# Reading a Binder Interface on a Rieske Protein

One histidine gives this site its character: in Rieske proteins, it helps hold the iron-sulfur cluster. Around it lie a proline-rich loop, a greasy patch with a methionine at its centre, and several acidic side chains. What should a small helical protein place against each?

The target is the Rieske (2Fe-2S) protein from Alicyclobacillus, possibly one domain of it: MPCWVECLAFDHVQSQGLCAVCVDGRDIVLAAVGDQVFALDNRCSHADCALSEGMMDGYAILCPCHGSEFDLRTGEVLNPPAKRPVATYRTKVEDGRVWVQSDRAGHEEGTA

The binder is a 63-residue minibinder, and its starting sequence is the first reference: MAWVRALSRSEARRLYRAVEERIMEKRAIIRRYNGSEEYLSEEFWREFRELFRIYYFLKKLLA

The histidine is the target's His66, and the methionine is its Met55. In the starting model, binder helix 2 brings Arg27 and Arg31 to the target's Asp57 and Glu69, while helix 3 lays Phe48 and Phe52 along the greasy surface. No experiment backs what follows: structures and outcomes alike are computed. Each variant is compared with the reference, the best design so far.

## 1. Asn34 to Gly, Trp45 to Phe, Lys59 to Arg

Q: For binding to the target, is the variant with Asn34 to Gly (loop), Trp45 to Phe and Lys59 to Arg (both helix 3) an upgrade or a downgrade?

A: A predicted upgrade, and all three edits are carried forward. Phe45 still rests against the target's His66, and Gly34 stays only loosely near Pro80. The clearest change is at 59: Lys59 merely skirts the target, whereas Arg59 hydrogen-bonds to the backbone of Ser52 and Gly54. Arginine's larger polar group may help here, though the edits are not separated.

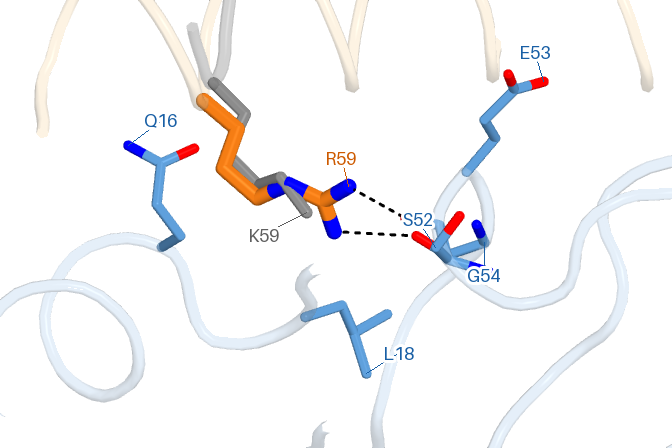
Lys59 to Arg near the target's Gln16, Leu18, Ser52, Glu53 and Gly54, with the old side chain gray, the new one orange and target residues blue. The close-ups each come from a single predicted structure, whose polar contacts are dashed; some don't hold up in repeat predictions, and the text doesn't count them.

## 2. Arg27 to Lys, Arg31 to Gly, Tyr55 to His

Q: Does the variant with Arg27 to Lys and Arg31 to Gly (helix 2) and Tyr55 to His (helix 3) raise, lower or preserve binding to the target?

A: It is predicted to lower it, so the reference stays. Lys27 keeps salt bridges to the target's Asp57 and Glu69, and His55 still lies against Met55. Arg31, however, has a salt bridge to Glu69 and a contact with Asn79, and Gly31 keeps only a faint brush with Asn79. Losing that positive charge beside an acid is a plausible reason.

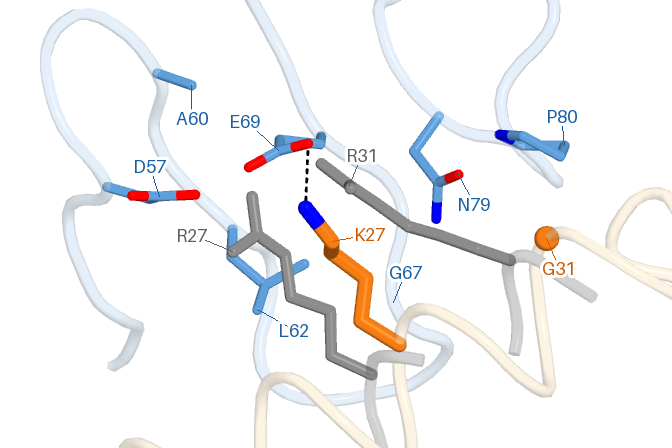
Arg27 to Lys and Arg31 to Gly near the target's Asp57, Ala60, Leu62, Gly67, Glu69, Asn79 and Pro80.

## 3. Arg31 to Ser, Arg49 to Tyr, Tyr55 to Phe

Q: Estimate whether Arg31 to Ser (helix 2), together with Arg49 to Tyr and Tyr55 to Phe (both helix 3), improves, impairs or maintains binding.

A: It likely impairs binding, by a large predicted margin, and the reference stands. In the reference, Arg31 pairs with the target's Glu69, Arg49 touches Cys65 and Tyr55 touches Met55. The variant's placement is too uncertain for its new contacts to be read. Serine's lack of charge may contribute, but no single edit can be blamed.

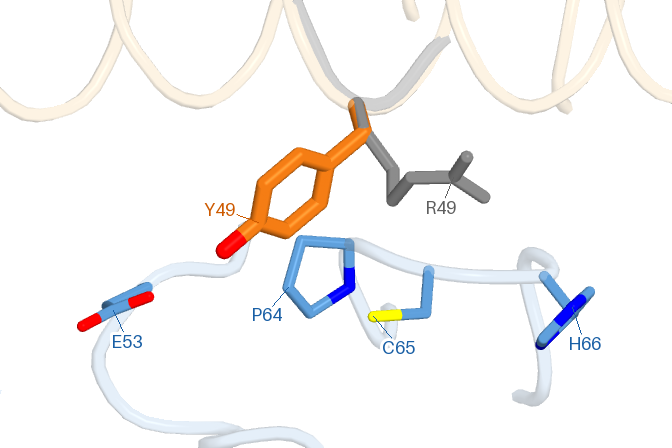
Arg49 to Tyr, with the variant laid onto the earlier design's pose, near the target's Glu53, Pro64, Cys65 and His66.

## 4. Gly35 to Pro, Phe48 to Tyr, Phe52 to Lys

Q: Compare the variant carrying Gly35 to Pro (loop), Phe48 to Tyr and Phe52 to Lys (both helix 3) with the reference: which binds the target more tightly?

A: The reference does, by a wide predicted margin, and it is kept. Its Phe48 touches the target's Leu62, Pro64, Cys65 and Gly67; its Phe52 covers Gly54, Met55, Leu62 and Pro64. The variant has no reliable modelled position. A charged lysine would suit that greasy patch poorly, which may be part of the reason.

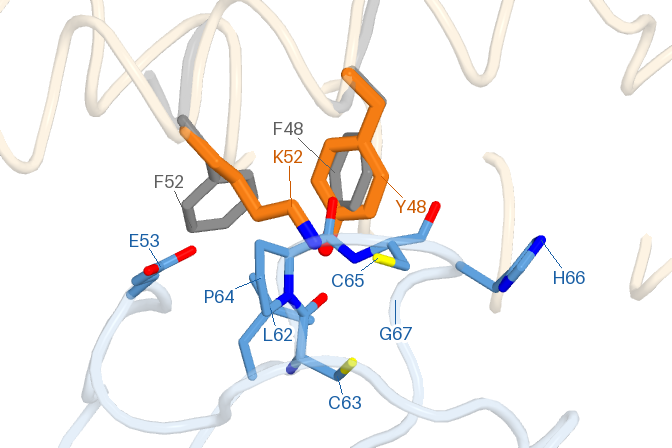
Phe52 to Lys and Phe48 to Tyr, with the variant laid onto the earlier design's pose, near the target's Glu53, Leu62, Cys63, Pro64, Cys65, His66 and Gly67.

## 5. Glu20 to Lys, Phe52 to Met, Tyr56 to Ser

Q: Does combining Glu20 to Lys (helix 2) with Phe52 to Met and Tyr56 to Ser (both helix 3) weaken binding?

A: No, it is predicted to strengthen it, and the three edits join the reference. Met52 covers the same four target residues as Phe52, and Lys20 still touches Met55. Ser56 stays against Glu53 and adds a hydrogen bond to it, while the unedited Lys60 gains a salt bridge to that same acid. Better polar and charge pairing around Glu53 may explain the gain, but the edits arrive together.

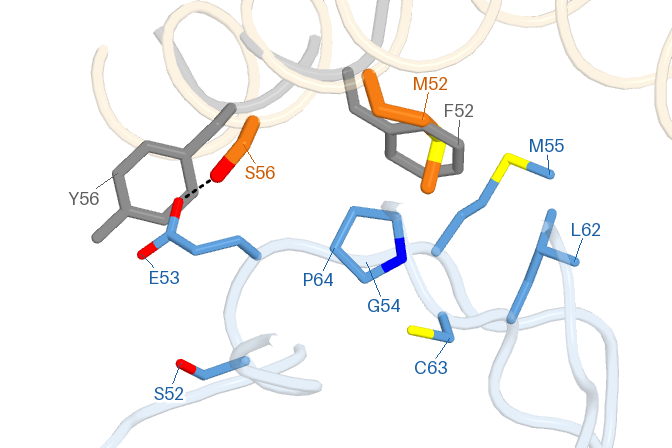
Phe52 to Met and Tyr56 to Ser near the target's Ser52, Glu53, Gly54, Met55, Leu62, Cys63 and Pro64.

## 6. Ile30 to Met, Arg59 to Leu, Ala63 to Phe

Q: For binding to the target, is the variant with Ile30 to Met (helix 2), Arg59 to Leu (helix 3) and Ala63 to Phe (the C-terminal loop) an upgrade or a downgrade?

A: A predicted downgrade; the reference is unchanged. Met30 gains a firmer contact with the target's Gly67, and residue 63 now hydrogen-bonds to Gln16 through its own backbone. Against that, Arg59 hydrogen-bonds to the backbone of Gln16, Leu18 and Ser52, and Leu59 has none of these bonds. A greasy side chain cannot replace them, a likely part of the loss.

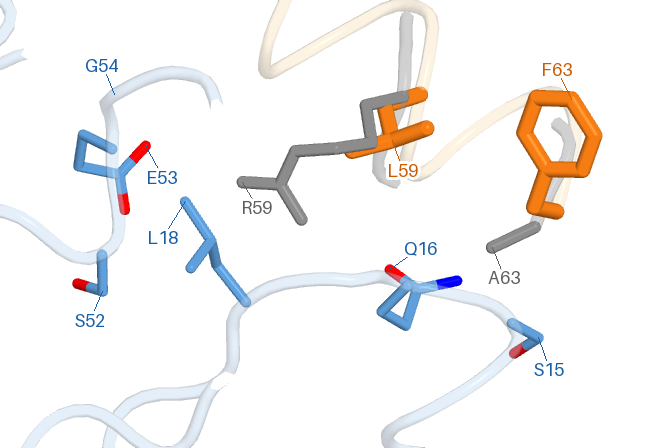
Arg59 to Leu and Ala63 to Phe near the target's Ser15, Gln16, Leu18, Ser52, Glu53 and Gly54.

## 7. Leu40 to Ile, Phe57 to Leu

Q: Does the variant with Leu40 to Ile (loop) and Phe57 to Leu (helix 3) raise, lower or preserve binding to the target?

A: It is predicted to raise it, and both edits are carried forward. Neither position has a steady contact with the target before or after, so the interface offers no explanation. An effect within the binder itself is possible, but the contacts cannot show it.

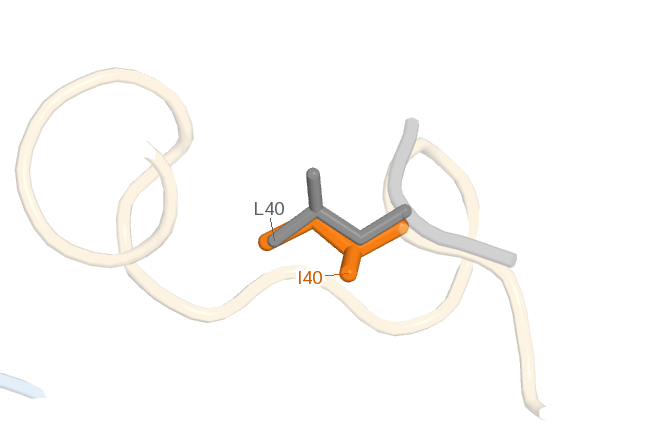
Leu40 to Ile, with no target residue close enough to be drawn.

## 8. Arg31 to Gln, Met52 to Arg, Lys60 to Leu

Q: Estimate whether Arg31 to Gln (helix 2) with Met52 to Arg and Lys60 to Leu (both helix 3) improves, impairs or maintains binding.

A: It likely impairs binding, and the predicted drop is large; the reference stays. The edits remove two positive charges that pair with the target's Glu69 and Glu53, and put a new one where Met52 covers Gly54, Met55, Leu62 and Pro64. That mismatch of charge and greasy surface is a reasonable suspect, though the variant's pose is too uncertain to show its contacts.

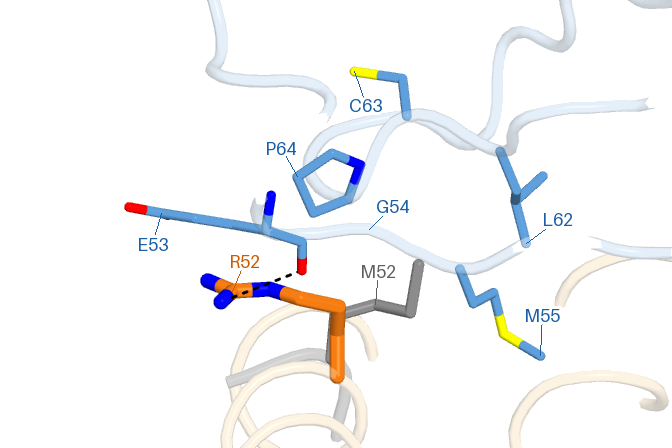
Met52 to Arg near the target's Glu53, Gly54, Met55, Leu62, Cys63 and Pro64.

## 9. Phe45 to Tyr, Phe48 to Tyr

Q: Compare the variant with Phe45 to Tyr and Phe48 to Tyr, both on helix 3, with the reference: which binds the target more tightly?

A: Neither; they are predicted to be about equal, and the reference is retained. Tyr45 keeps the contact with the target's His66. Tyr48 gives up Leu62 but keeps Pro64, Cys65 and Gly67, and hydrogen-bonds to the backbone of Cys63. The polar gain may offset the greasy loss. Tyrosine at 48 therefore looks tolerable here, despite its presence in the poor variant with Lys52.

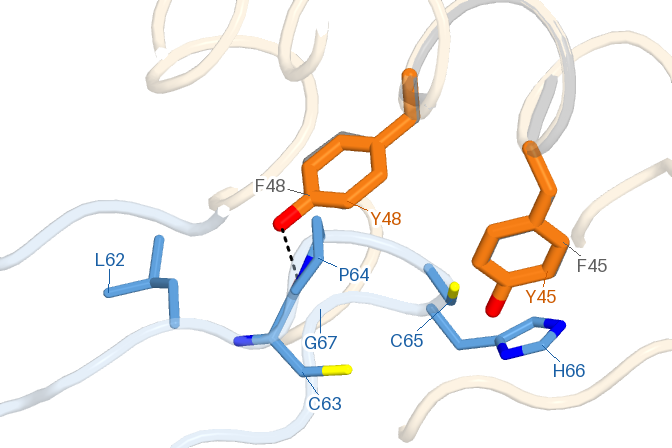
Phe48 to Tyr and Phe45 to Tyr near the target's Leu62, Cys63, Pro64, Cys65, His66 and Gly67.

## 10. Lys20 to Ile, Arg31 to Leu, Tyr55 to Trp

Q: Does joining Lys20 to Ile and Arg31 to Leu (helix 2) with Tyr55 to Trp (helix 3) weaken binding?

A: Yes, by a large predicted margin, so the reference stays. Trp55 keeps the target's Met55 and adds Gly54, but Ile20 has only a marginal hold on Met55. Leu31 still touches Asn79 yet cannot form the salt bridge to Glu69. Ser56 also loses its contacts with Glu53. Missing charge at 31 is a likely contributor, not a proven sole cause.

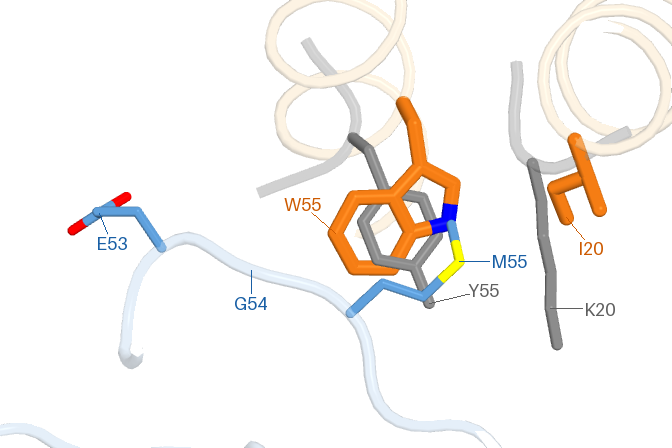
Tyr55 to Trp and Lys20 to Ile near the target's Glu53, Gly54 and Met55.

## 11. Ile30 to Thr, Met52 to Phe, Ser56 to Asp

Q: For binding to the target, is the variant with Ile30 to Thr (helix 2), Met52 to Phe and Ser56 to Asp (both helix 3) an upgrade or a downgrade?

A: A predicted downgrade; the reference holds. Phe52 covers the same four target residues as Met52, and Thr30 makes a clearer contact with Gly67. At 56, the hydrogen bond to Glu53 disappears, and so does the neighbouring salt bridge from Lys60. Placing acidic Asp56 near acidic Glu53 probably causes repulsion, though the other edits may matter too.

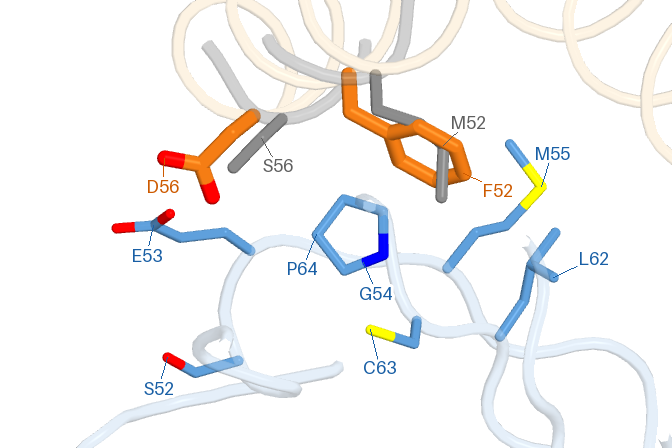
Met52 to Phe and Ser56 to Asp near the target's Ser52, Glu53, Gly54, Met55, Leu62, Cys63 and Pro64.

## 12. Gly34 to Tyr, Glu37 to Leu, Met52 to Glu

Q: Does the variant with Gly34 to Tyr and Glu37 to Leu (both in the loop) and Met52 to Glu (helix 3) raise, lower or preserve binding to the target?

A: It is predicted to lower it, and the reference is kept. Tyr34 gains a contact with the target's Pro80, while residue 37 has no steady contact either way. Glu52 retains only Pro64, losing Gly54, Met55 and Leu62. A negative charge is a poor match for a greasy patch, which plausibly outweighs the gain at Pro80.

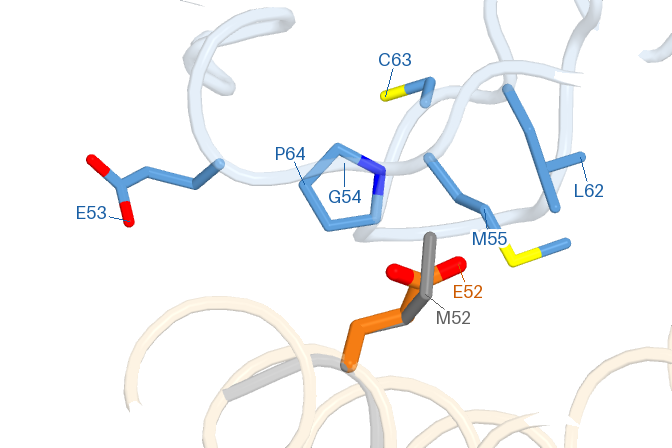
Met52 to Glu near the target's Glu53, Gly54, Met55, Leu62, Cys63 and Pro64.

## 13. Ile23 to Gln, Arg59 to Glu, Lys60 to Arg

Q: Estimate whether Ile23 to Gln (helix 2) with Arg59 to Glu and Lys60 to Arg (both helix 3) improves, impairs or maintains binding.

A: It likely impairs binding, with a large predicted loss; the reference stays. Gln23 has only a weak hold on the target's Met55, Glu59 loses every steady contact, and Arg60 no longer pairs with Glu53. Arg49 gains a hydrogen bond to the backbone of Cys65, but Arg31 loses its salt bridge to Glu69. Reversing the charge at 59 may be especially unhelpful, though the damage is spread widely.

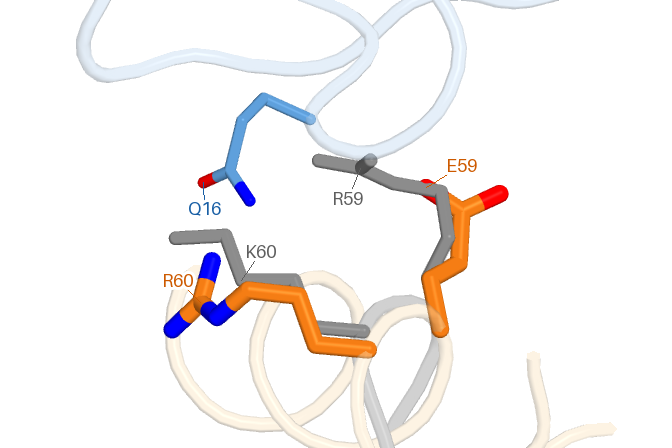
Arg59 to Glu and Lys60 to Arg, with the old binder laid onto the new pose, near the target's Gln16.

## 14. Arg31 to Ser, Arg59 to Ala

Q: Compare the variant with Arg31 to Ser (helix 2) and Arg59 to Ala (helix 3) with the reference: which binds the target more tightly?

A: The reference does, by prediction, and it remains in place. Ser31 hydrogen-bonds to the target's Asn79 but has no charge to pair with Glu69. Ala59 makes no steady contact, so the bonds to the backbone of Gln16, Leu18 and Ser52 vanish. Both arginines lose polar reach, a likely reason, but their shares cannot be divided.

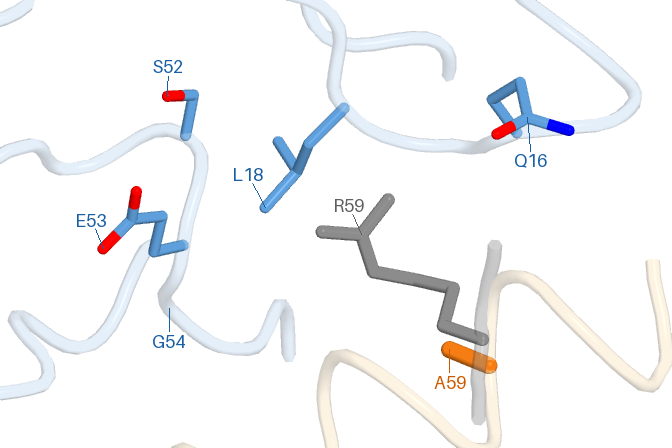
Arg59 to Ala near the target's Gln16, Leu18, Ser52, Glu53 and Gly54.

## 15. Gly34 to Leu, Met52 to Trp, Tyr55 to Phe

Q: Does putting Gly34 to Leu (loop) together with Met52 to Trp and Tyr55 to Phe (both helix 3) weaken binding?

A: Yes, and the predicted loss is large; the reference stands. On paper the contacts hold up: Leu34 gains the target's Pro80, Trp52 covers the same four residues as Met52, and Phe55 still touches Met55. Phe48 does trade Leu62 for His66. Tryptophan's bulk may fit poorly at 52, but the contacts do not explain so large a drop.

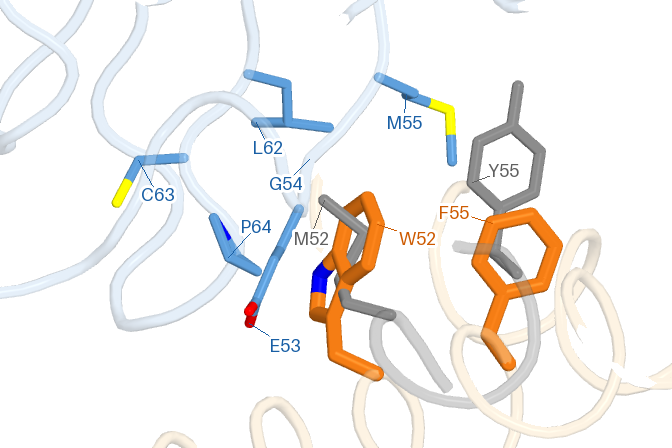
Met52 to Trp and Tyr55 to Phe near the target's Glu53, Gly54, Met55, Leu62, Cys63 and Pro64.

## 16. Arg27 to His, Phe48 to Val

Q: For binding to the target, is the variant with Arg27 to His (helix 2) and Phe48 to Val (helix 3) an upgrade or a downgrade?

A: A large predicted downgrade, and the reference is unchanged. His27 hydrogen-bonds to the target's Glu69 but loses both salt bridges, to Asp57 and Glu69. Arg31 picks up Asp57 in partial compensation. Val48 is left with a slight touch on Pro64, where Phe48 covers Leu62, Pro64, Cys65 and Gly67. Valine is probably too small to fill that space.

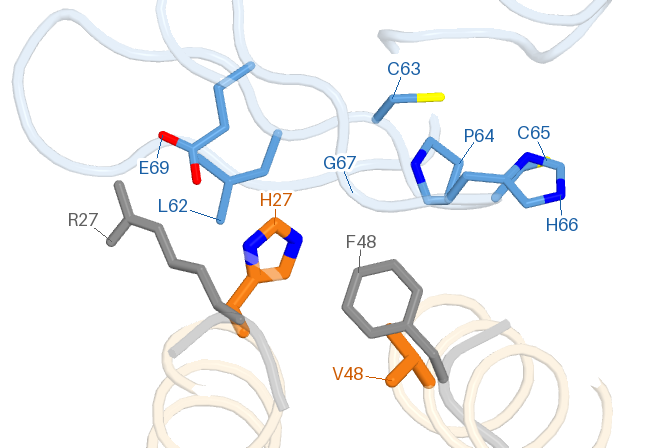
Arg27 to His and Phe48 to Val near the target's Leu62, Cys63, Pro64, Cys65, His66, Gly67 and Glu69.

## 17. Arg49 to Tyr, Ala63 to Lys

Q: Does the variant with Arg49 to Tyr (helix 3) and Ala63 to Lys (C-terminal loop) raise, lower or preserve binding to the target?

A: It is predicted to lower it, so the reference stays. Tyr49 keeps the target's Cys65 and adds Pro64, while Lys63 moves its contact from Gln16 to Ser15. Nothing in these contacts clearly accounts for the loss.

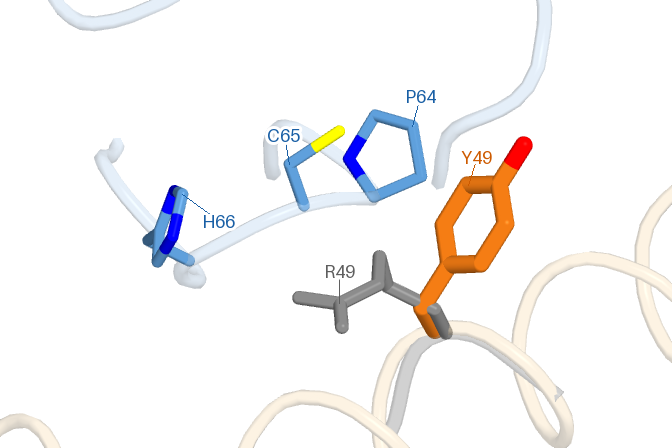
Arg49 to Tyr near the target's Pro64, Cys65 and His66.

## 18. Met24 to Ser, Ile30 to Val, Ala63 to Glu

Q: Estimate whether Met24 to Ser and Ile30 to Val (both helix 2) with Ala63 to Glu (C-terminal loop) improves, impairs or maintains binding.

A: It likely impairs binding, and the reference is kept. Val30 gains a contact with the target's Gly67, and Glu37 gains a hydrogen bond to His46. But Ser24 loses Met55 altogether, and Glu63 holds Gln16 only weakly. Small, polar serine is a poor substitute for methionine against a greasy partner, a plausible share of the loss.

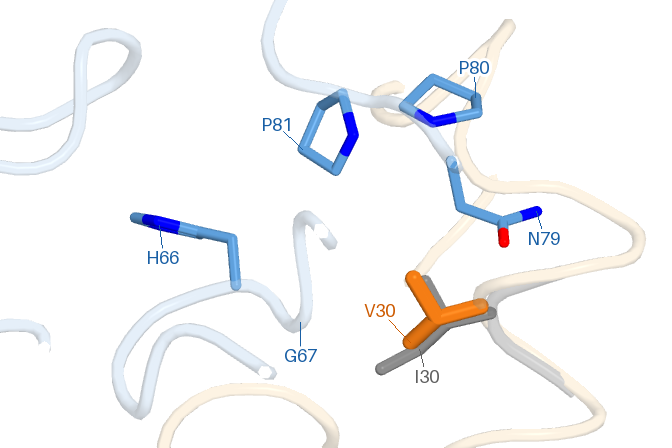
Ile30 to Val near the target's His66, Gly67, Asn79, Pro80 and Pro81.

## 19. Gly34 to Leu, Arg49 to Tyr

Q: Compare the variant with Gly34 to Leu (loop) and Arg49 to Tyr (helix 3) with the reference: which binds the target more tightly?

A: Neither; the prediction puts them about level, and the reference is retained. Leu34 gains the target's Pro80 and Tyr49 gains Pro64, but Phe48 loses Leu62. These greasy gains and losses may roughly cancel. The pair also shows that neither edit need be costly in this setting.

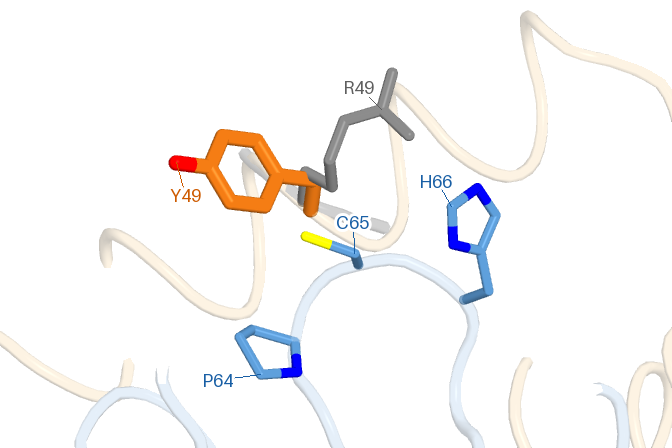
Arg49 to Tyr near the target's Pro64, Cys65 and His66.

## The final design

The overall best is the reference left standing after Leu40 to Ile and Phe57 to Leu. It carries eight edits from the three upgrades and is predicted to bind far better than the start: MAWVRALSRSEARRLYRAVKERIMEKRAIIRRYGGSEEYISEEFFREFRELMRIYSLLRKLLA

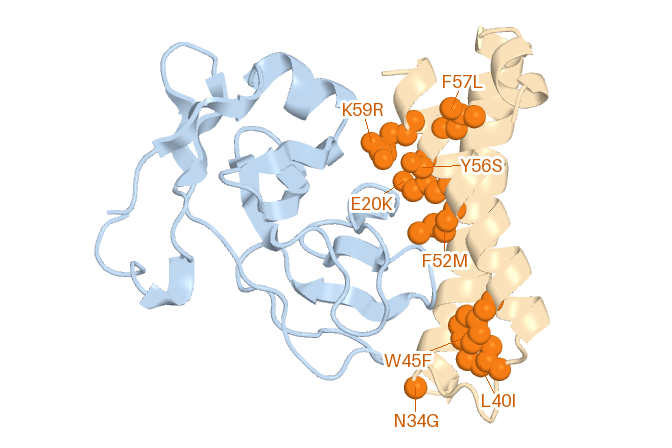
The whole final complex, target pale blue and binder pale orange, with side chains that differ from the start shown as orange spheres.

## What this target wants from a binder

The predictions favor a greasy centre framed by positive charge. Around the target's Met55, Leu62 and Pro64, position 52 wants an uncharged, greasy side chain. Methionine arrives with an upgrade, while variants with lysine, arginine or glutamate all fall. Phenylalanine and tryptophan also appear in losing variants despite keeping the contacts, so contact alone is not enough. Ile23 and Met24 support the same patch, and polar replacements there accompany losses.

Position 48 favors a broad aromatic: phenylalanine works, tyrosine can match it, and valine appears in a large loss. At 45, phenylalanine and tyrosine both keep hold of His66.

Near Asp57 and Glu69, arginine is the safest choice at 27 and 31. Every variant that replaces either one does worse, though always alongside other edits. Lysine at 27 keeps the salt bridges, so its own cost is unclear. Arg59 is similarly favored for reaching the target's backbone; leucine, alanine and glutamate there all accompany losses. Around Glu53, Ser56 and Lys60 look suitable, and an added acid is best avoided.

Some lessons stay open. Tyr55 is best left alone on present evidence, but its edits are never isolated. Extra contacts from 30, 34 or 49 bring no predicted gain, and the benefit linked to 40 and 57 has no explanation at the interface.